Interviewer: The target is a DUF2147 domain-containing protein from Roseobacteraceae, possibly just one domain of it: MIKTTAIIATALTLGLGATPAMAGDAAWTYSDGMKLKIKCRSGGCKVTAKKPGGSWVVVEEGKGGNENFQVLEAKYKKVKPAF

The starting binder is a nanobody: QVQLQESGGGLVQPGGSLRLSCAASGRTSSNAYTSWFRQAPGKEREFVAVAIWSLGEIFYADSVQGRFTVSRDDAKNTVYLQMNSLKPEDTAVYYCAILSFSRRSSGPDYWGQGTQVTVSS

Predicted starting complex, target first:
């Protein structure tokens, strides 16, 4: 059911106070047109999704950090959220 | 409080296999994510696998998909990482971790001390 086109936005930033946005952001569209975004910073991660024609919904949020981002990315590459 | 202890690392030739164990003491929440990470010298710690027990799903990094398998023995409170077809690129310290993503589950993440895996001819 899932054909995923992963669009990973990577930004290399040298400025102070910038967390690794390149490691903390991901977005893609599932084969049925549902869109998904993951945004992680040191203070938290948020996963949002939008059904075709619908509104954005928070489907998961919690602790931040790069390891948590990597786990969330691996999860949602394989499992489309249900809502 | 949870304590994690990895074991099973060692030296192995390319193409070989190892099974790592992660023994946990104490209770974890049903929503805990049991994960394996690895860190090679001079690199950032990278994701290997995660088991999300509430979903009954296990997810792997692309670099290990099809070669590594996670399993568990609930009676022993132990998670395993079976590593097959090992390559020199798999050389790293391997860590097991229990991570919490939910704001309601604001307890600490738990990490083991790591076990060295060296794949070399």
């Amino acid at each position: 059911m899932i054909k995923t086109t992963a669009i990973i936005a990577t930004a290399l930033t040298l400025g102070l106070g910038a967390t690794p946005a390149m490691a903390g952001d991901a977005a893609w569209t599932y084969s049925d047109g549902m869109k998904l975004k993951i945004k992680c910073r040191s203070g938290g991660c948020k996963v949002t999704a939008k059904k075709p024609g619908g509104s954005w919904v928070v489907v998961e949020e919690g602790k931040g950090g790069n390891e948590n981002f990597q786990v969330l990315e691996a999860k949602y590459k394989k499992v489309k959220p249900a809502f | 409080q949870v304590q994690l202890q990895e074991s099973g690392g060692g030296l192995v030739q390319p193409g070989g296999s190892l099974r790592l164990s992660c023994a946990a003491s104490g209770r974890t929440s049903s929503n805990a994510y049991t994960s394996w990470f690895r860190q090679a010298p001079g690199k950032e710690r990278e994701f290997v696998a995660v088991a999300i027990w509430s979903l009954g799903e296990i997810f792997y990094a692309d670099s290990v998909q099809g070669r590594f398998t996670v399993s568990r023995d609930d009676a022993k409170n132990t998670v395993y990482l079976q590593m097959n077809s090992l390559k020199p690129e798999d050389t790293a310290v391997y860590y097991c971790a229990i991570l919490s993503f939910s704001r309601r589950s604001s307890g600490p993440d738990y990490w083991g001390q790591g076990t060295q895996v060296t794949v070399s001819s």

Where do they meet?

Designer: Every structure and binding effect here is computed, and none is measured. Numbering runs sequentially along each chain, without an antibody scheme. The target offers a strand from Val58 to Gly62, then Lys63 and a helical stretch from Asn66 to Lys78. The binder's Tyr33, Phe37, Phe47, Val50 and Phe101 gather around the target's Val71, while CDR3, the third binding loop, reaches the strand.

Interviewer: What happens with binder arginine 103 to lysine and serine 106 to glutamine?

Designer: In CDR3, Arg103 rests against the target's Glu61, and Ser106 grazes its Lys63. The pair is predicted to be tolerated, with binding about unchanged, so the start remains the running best. Lys103 adds a salt bridge and a backbone hydrogen bond to Glu61, while Gln106 has no lasting contact. An exposed charge pair may gain little over contact with water.

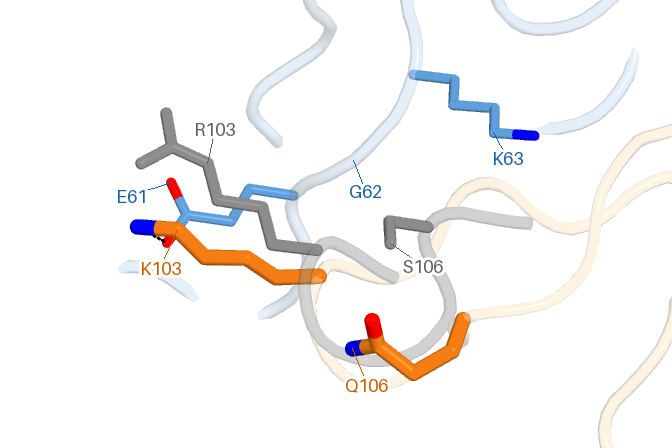
Arginine 103 to lysine and serine 106 to glutamine, with old side chains gray, new ones orange, and target Glu61, Gly62 and Lys63 blue. The close-ups each come from a single predicted structure, whose polar contacts are dashed; only those that persist from model to model count as bonds in the text.

Interviewer: And phenylalanine 59 to leucine with arginine 104 to serine?

Designer: Phe59, in CDR2, lies against the target's Ala74, Lys75, Lys78 and Val79; Arg104, in CDR3, has no stable partner. This design is predicted to bind far more tightly and becomes the running best. Leu59 keeps Lys75 and Lys78, and Ser104 brushes target Glu61. Binder Tyr33, Arg45 and Glu57 gain packing against the target, though Asp109 loses its salt bridge to target Lys63. The smaller leucine may let the helix settle closer, but either swap could be responsible.

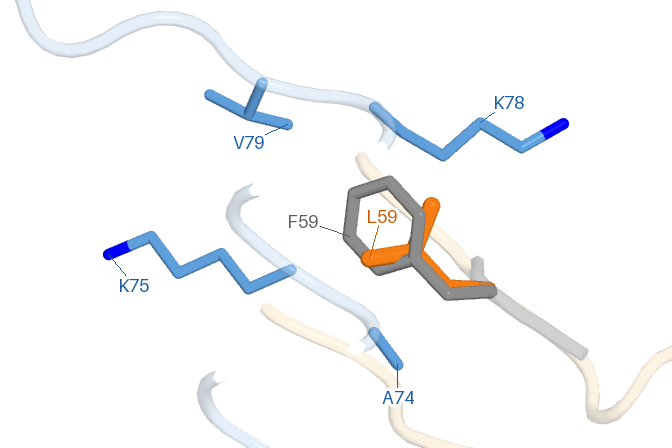
Phenylalanine 59 to leucine, beside target Ala74, Lys75, Lys78 and Val79.

Interviewer: What about leucine 99 to glutamine?

Designer: Leu99, early in CDR3, sits against the target's Val71. The swap is predicted to weaken binding greatly, and no reliable bound arrangement emerges. A polar amide probably fits poorly in this greasy patch, where it would have to shed water.

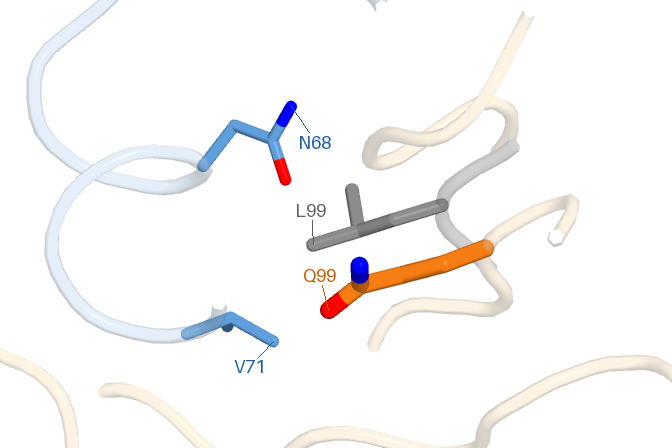
Leucine 99 to glutamine, near target Asn68 and Val71.

Interviewer: How about serine 102 to phenylalanine plus arginine 103 to serine?

Designer: Ser102 shares a backbone hydrogen bond with target Glu61, and Arg103 skims the target's Val59, Glu61, Ala82 and Phe83. The pair is predicted to be very damaging. Phe102 leans on target Glu60 without that backbone bond, and Ser103 just reaches target Gly62. Despite new bonds elsewhere to target Lys63, losing the pairing with the strand may be costly.

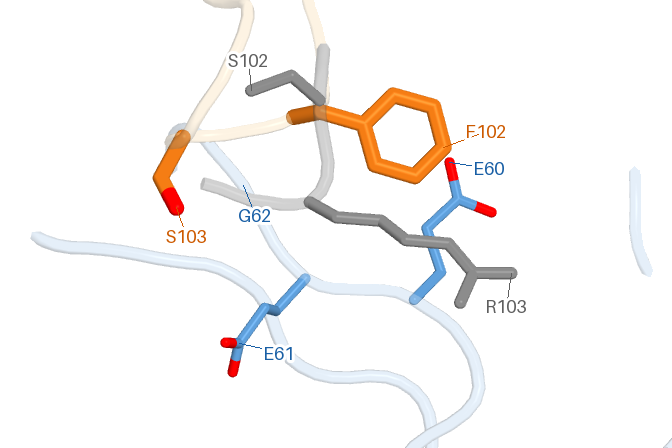
Serine 102 to phenylalanine and arginine 103 to serine near target Glu60, Glu61 and Gly62, with the old binder laid onto the new pose.

Interviewer: What comes of tyrosine 33 to phenylalanine and arginine 103 to leucine?

Designer: Tyr33, in CDR1, hydrogen-bonds to the target's Glu60 and Lys75 and presses against Val71 and Lys75. Arg103 lightly meets the target's strand and tail. Together the swaps are predicted to diminish binding sharply, leaving the binder's placement uncertain. Phenylalanine lacks the hydroxyl for those bonds, a plausible cause, though Leu103 may contribute.

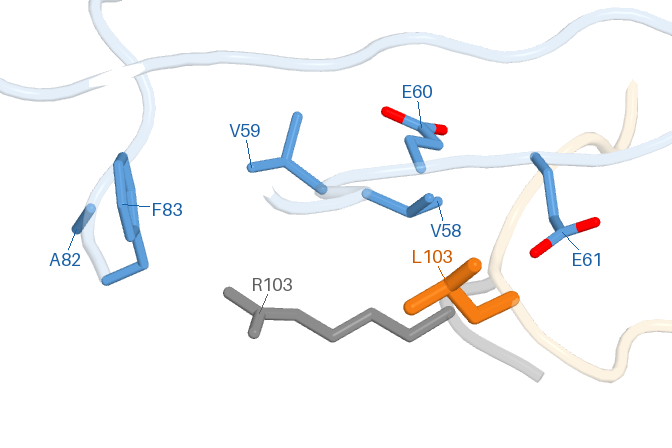
Arginine 103 to leucine, with target Val58 through Glu61, Ala82 and Phe83.

Interviewer: And isoleucine 52 to leucine with serine 100 to leucine?

Designer: Ile52, in CDR2, contacts target Lys75, while Ser100, in CDR3, grazes target Glu61, Gly62 and Lys63. The design is predicted to bind much more weakly. Yet Leu52 still meets Lys75, and Leu100 still brushes Gly62 and Lys63, so the contacts don't explain the drop.

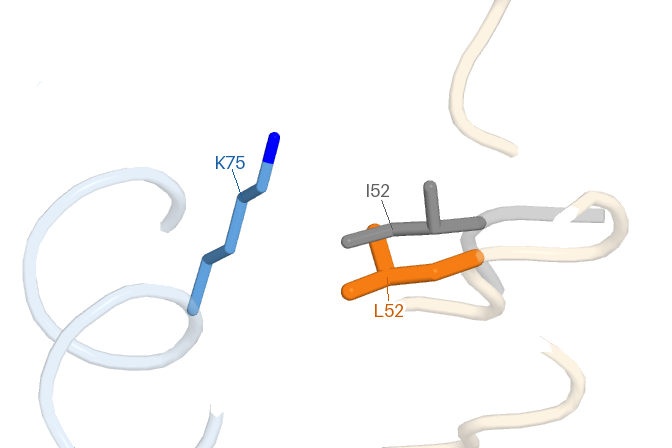
Isoleucine 52 to leucine, beside target Lys75.

Interviewer: What about leucine 99 to aspartate and serine 102 to phenylalanine?

Designer: Leu99 covers target Val71, and Ser102 holds the backbone of target Glu61. These swaps are predicted to weaken binding severely, with no trustworthy model of the complex. Burying a charge beside valine is probably unfavorable, and Phe102 may add to the cost.

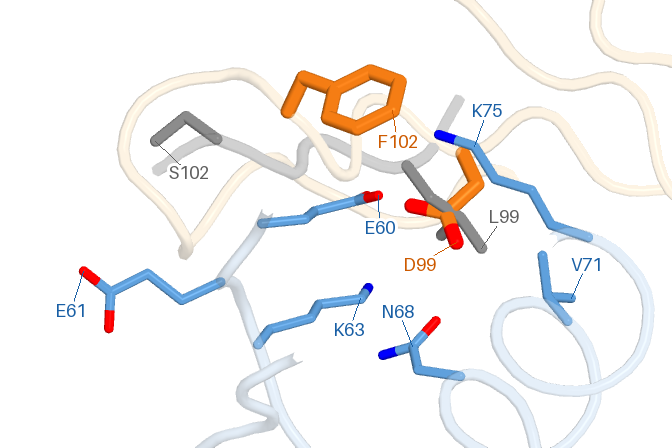
Leucine 99 to aspartate and serine 102 to phenylalanine, with target residues including Glu60, Glu61, Asn68 and Val71.

Interviewer: What does arginine 103 to proline do?

Designer: Arg103 has only glancing contact with the target's Val59, Glu61, Ala82 and Phe83. The swap is predicted to strengthen binding and joins Leu59 and Ser104 in the running best. Pro103 lies lightly along target Val58 through Glu61. Proline restricts the backbone, so it may hold the loop in a shape that suits the strand.

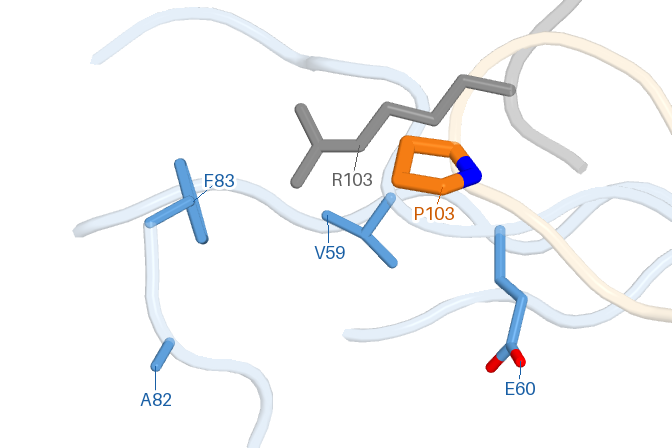
Arginine 103 to proline, near target Val59, Glu60, Ala82 and Phe83.

Interviewer: How do tyrosine 33 to histidine and leucine 99 to tyrosine fare?

Designer: Tyr33 bonds to target Glu60 and Lys75, and Leu99 now meets target Asn68 as well as Val71. The combination is predicted to be highly damaging, and the binder cannot be placed reliably. Histidine may be too short for Tyr33's bonds, or Tyr99 may bury a hydroxyl without a partner.

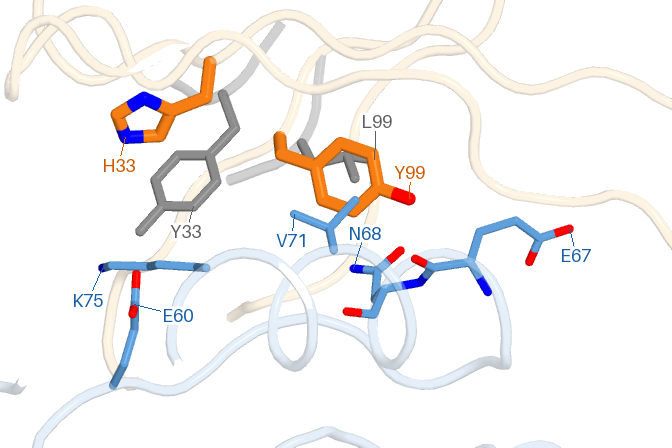
Tyrosine 33 to histidine and leucine 99 to tyrosine, laid onto the earlier design's pose, near target Glu60, Asn68, Val71 and Lys75.

Interviewer: And serine 35 to leucine?

Designer: Ser35, in CDR1, only just reaches target Val71. This swap alone is predicted to diminish binding greatly, with no convincing bound arrangement. There is probably too little room for leucine among the side chains surrounding Val71.

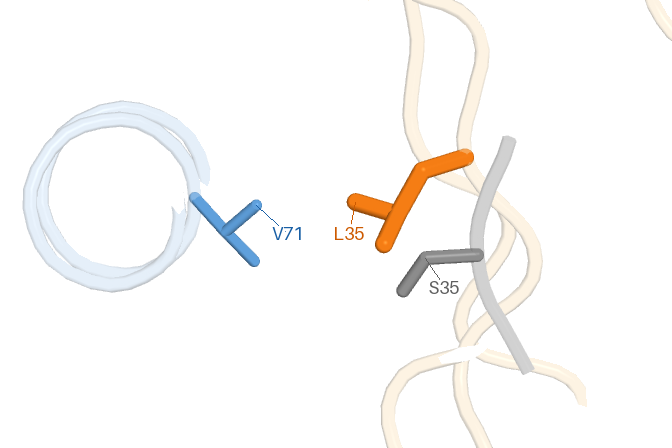
Serine 35 to leucine, beside target Val71.

Interviewer: What about leucine 55 to valine with leucine 99 to isoleucine?

Designer: Leu55, in CDR2, skims target Lys75 and Val79; Leu99 rests on target Asn68 and Val71. This design is predicted to bind more weakly. Val55 grazes only Val79, and Ile99 keeps Asn68 but loses Val71. Both new residues branch near the backbone, which may limit their reach.

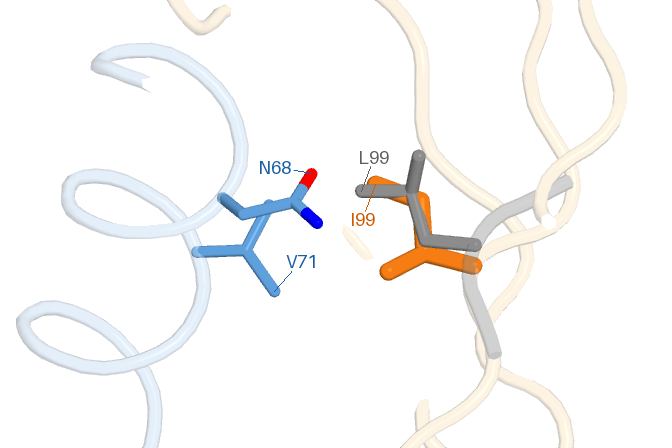
Leucine 99 to isoleucine, near target Asn68 and Val71.

Interviewer: What follows from leucine 59 to phenylalanine and proline 103 to serine?

Designer: Leu59 lies against target Lys75 and Lys78, and Pro103 skirts the strand. The pair is predicted to weaken binding markedly. Phe59 regains target Ala74 and Val79, but binder Tyr33, Glu57 and Leu99 each lose some packing, and Ser103 brushes only target Glu61. The larger ring may displace its neighbors, while serine may loosen the loop.

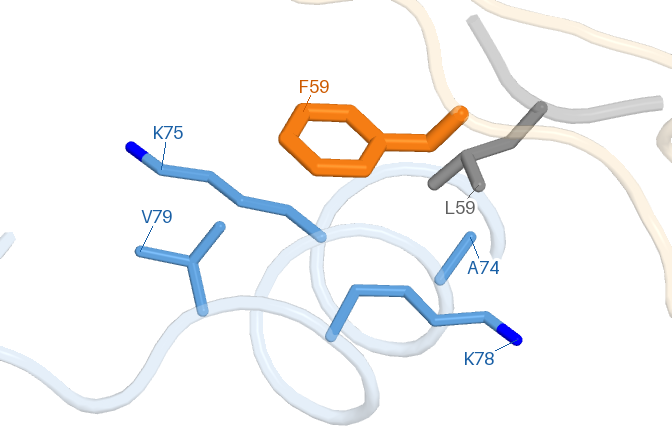
Leucine 59 to phenylalanine, beside target Ala74, Lys75, Lys78 and Val79.

Interviewer: And tyrosine 33 to serine with phenylalanine 101 to methionine?

Designer: Both old residues span the target's strand and helix: Tyr33 links Glu60 and Lys75, while Phe101 contacts Glu60, Gly62, Asn68 and Leu72. The design is predicted to bind far more weakly. Ser33 has no lasting contact, Met101 keeps only Leu72, and binder Ser102 loses its backbone bond. The two rings probably fill space that these replacements cannot.

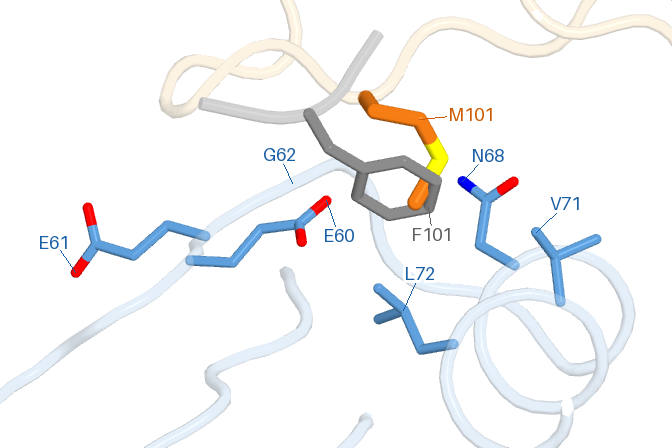
Phenylalanine 101 to methionine, with target residues including Glu60, Gly62, Asn68 and Leu72.

Interviewer: How about serine 100 to glycine and serine 102 to phenylalanine?

Designer: Ser100 lightly meets target Glu61 through Lys63, and Ser102 pairs with Glu61's backbone. The swaps are predicted to be strongly damaging. Gly100 makes no steady contact, and Phe102 again trades the backbone bond for packing on target Glu60. A bulky side chain may pull the backbone out of line, though glycine's flexibility could matter too.

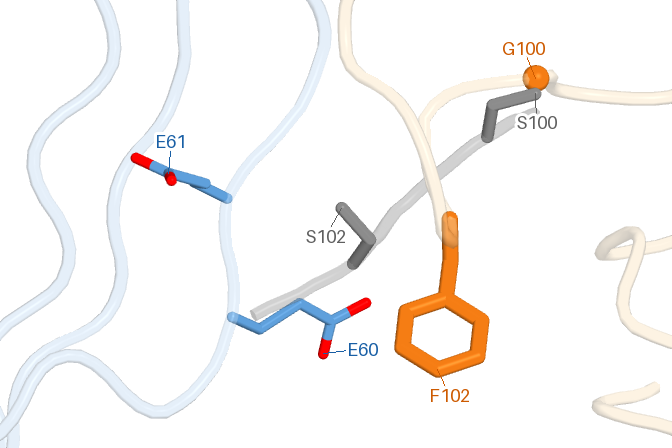
Serine 100 to glycine and serine 102 to phenylalanine, near target Glu60 and Glu61.

Interviewer: What happens with proline 103 to glycine and glycine 107 to phenylalanine?

Designer: Pro103 runs loosely along the strand, and Gly107 grazes target Lys63. The pair is predicted to diminish binding steeply. Gly103 skims target Glu61 and Gly62, Phe107 still hardly reaches Lys63, and binder Ser102's backbone bond disappears. Proline and glycine both govern backbone shape, so the loop probably shifts.

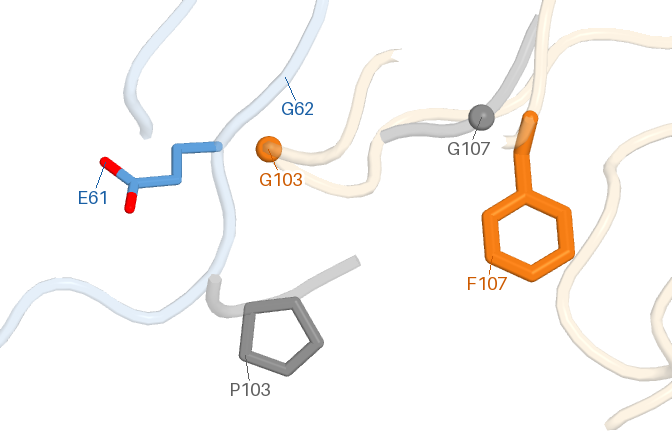
Proline 103 to glycine and glycine 107 to phenylalanine near target Glu61 and Gly62, with the old binder laid onto the new pose.

Interviewer: And serine 35 to glutamate with phenylalanine 101 to methionine?

Designer: Ser35 sits at the edge of target Val71, and Phe101 bridges strand and helix. This design is predicted to bind much more weakly, with no dependable picture of the complex. Glutamate may force a charge into a tight space, while methionine gives up the ring's broad face.

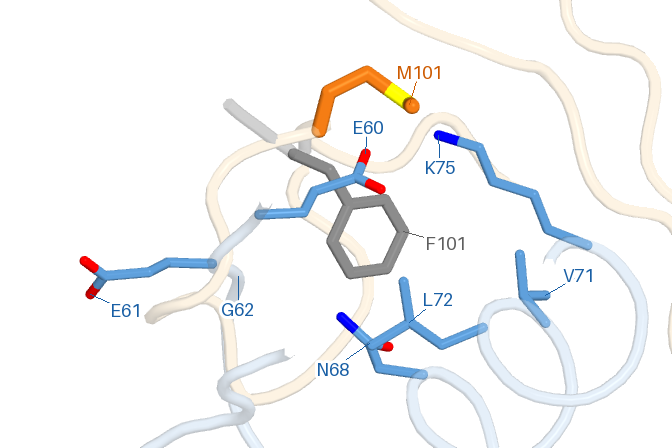
Phenylalanine 101 to methionine, laid onto the earlier design's pose, with target residues including Glu60, Asn68, Val71 and Leu72.

Interviewer: What does phenylalanine 101 to histidine do?

Designer: Phe101 nestles among the target's Glu60, Gly62, Asn68 and Leu72. The swap is predicted to weaken binding greatly. His101 keeps Leu72 and hydrogen-bonds to Asn68, but no longer packs against the strand. Binder Ser102 loses its backbone bond, and Arg45 its salt bridge to target Glu67. A new hydrogen bond apparently cannot replace the larger, greasier ring.

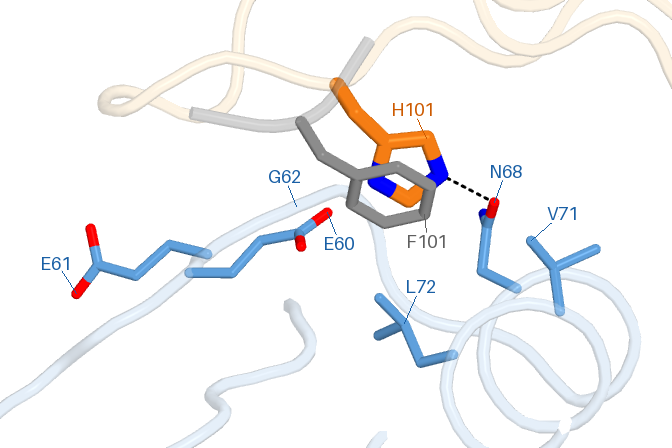
Phenylalanine 101 to histidine, with target residues including Glu60, Gly62, Asn68 and Leu72.

Interviewer: What about leucine 99 to phenylalanine and serine 106 to proline?

Designer: Leu99 contacts target Asn68 and Val71, and Ser106 rests on target Gly62. The pair is predicted to boost binding and makes the new running best. Phe99 keeps both partners, while Pro106 covers target Glu61 as well as Gly62. The ring may fill the patch better, and proline may steady the loop, but their effects can't be separated.

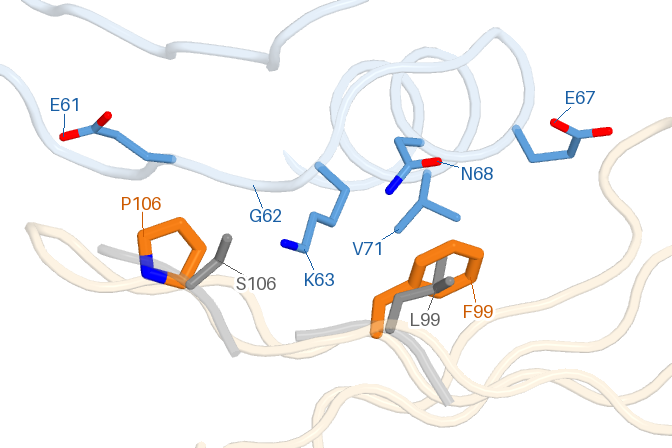
Leucine 99 to phenylalanine and serine 106 to proline, with target residues including Glu61, Gly62, Asn68 and Val71.

Interviewer: Which design is best overall?

Designer: That one, carrying Leu59, Phe99, Pro103, Ser104 and Pro106. It is predicted to bind far more tightly than the start, with a confidently modelled interface: QVQLQESGGGLVQPGGSLRLSCAASGRTSSNAYTSWFRQAPGKEREFVAVAIWSLGEILYADSVQGRFTVSRDDAKNTVYLQMNSLKPEDTAVYYCAIFSFSPSSPGPDYWGQGTQVTVSS

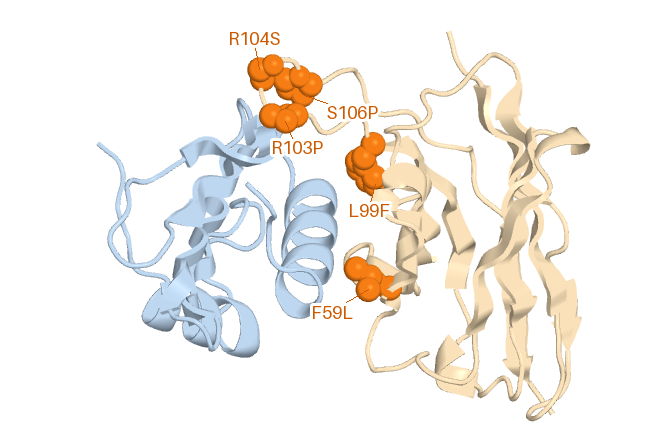
The whole final complex, with the target pale blue, the binder pale orange, and side chains that differ from the start as orange spheres.

Interviewer: So what does this target want from a binder?

Designer: The predictions favor a hydrophobic cluster around the target's Val71, built from binder Phe37, Phe47, Val50, Phe99 and Phe101, with a small serine at 35. They favor tyrosine at 33, bonding to target Glu60 and Lys75. Along the helix, binder Ile52 and Leu59 supply aliphatic packing against Lys75, while binder Arg45 and Trp111 meet target Glu67.

At the strand, they favor a CDR3 that keeps Ser102's backbone bond to target Glu61, with proline at 103 and perhaps 106. Only Pro103 shows its predicted benefit as a lone swap.

They disfavor polar replacements at 99 and 101 and bulk at 35. Replacing Tyr33 or putting phenylalanine at 102 also looks unfavorable, although that evidence comes only from paired swaps.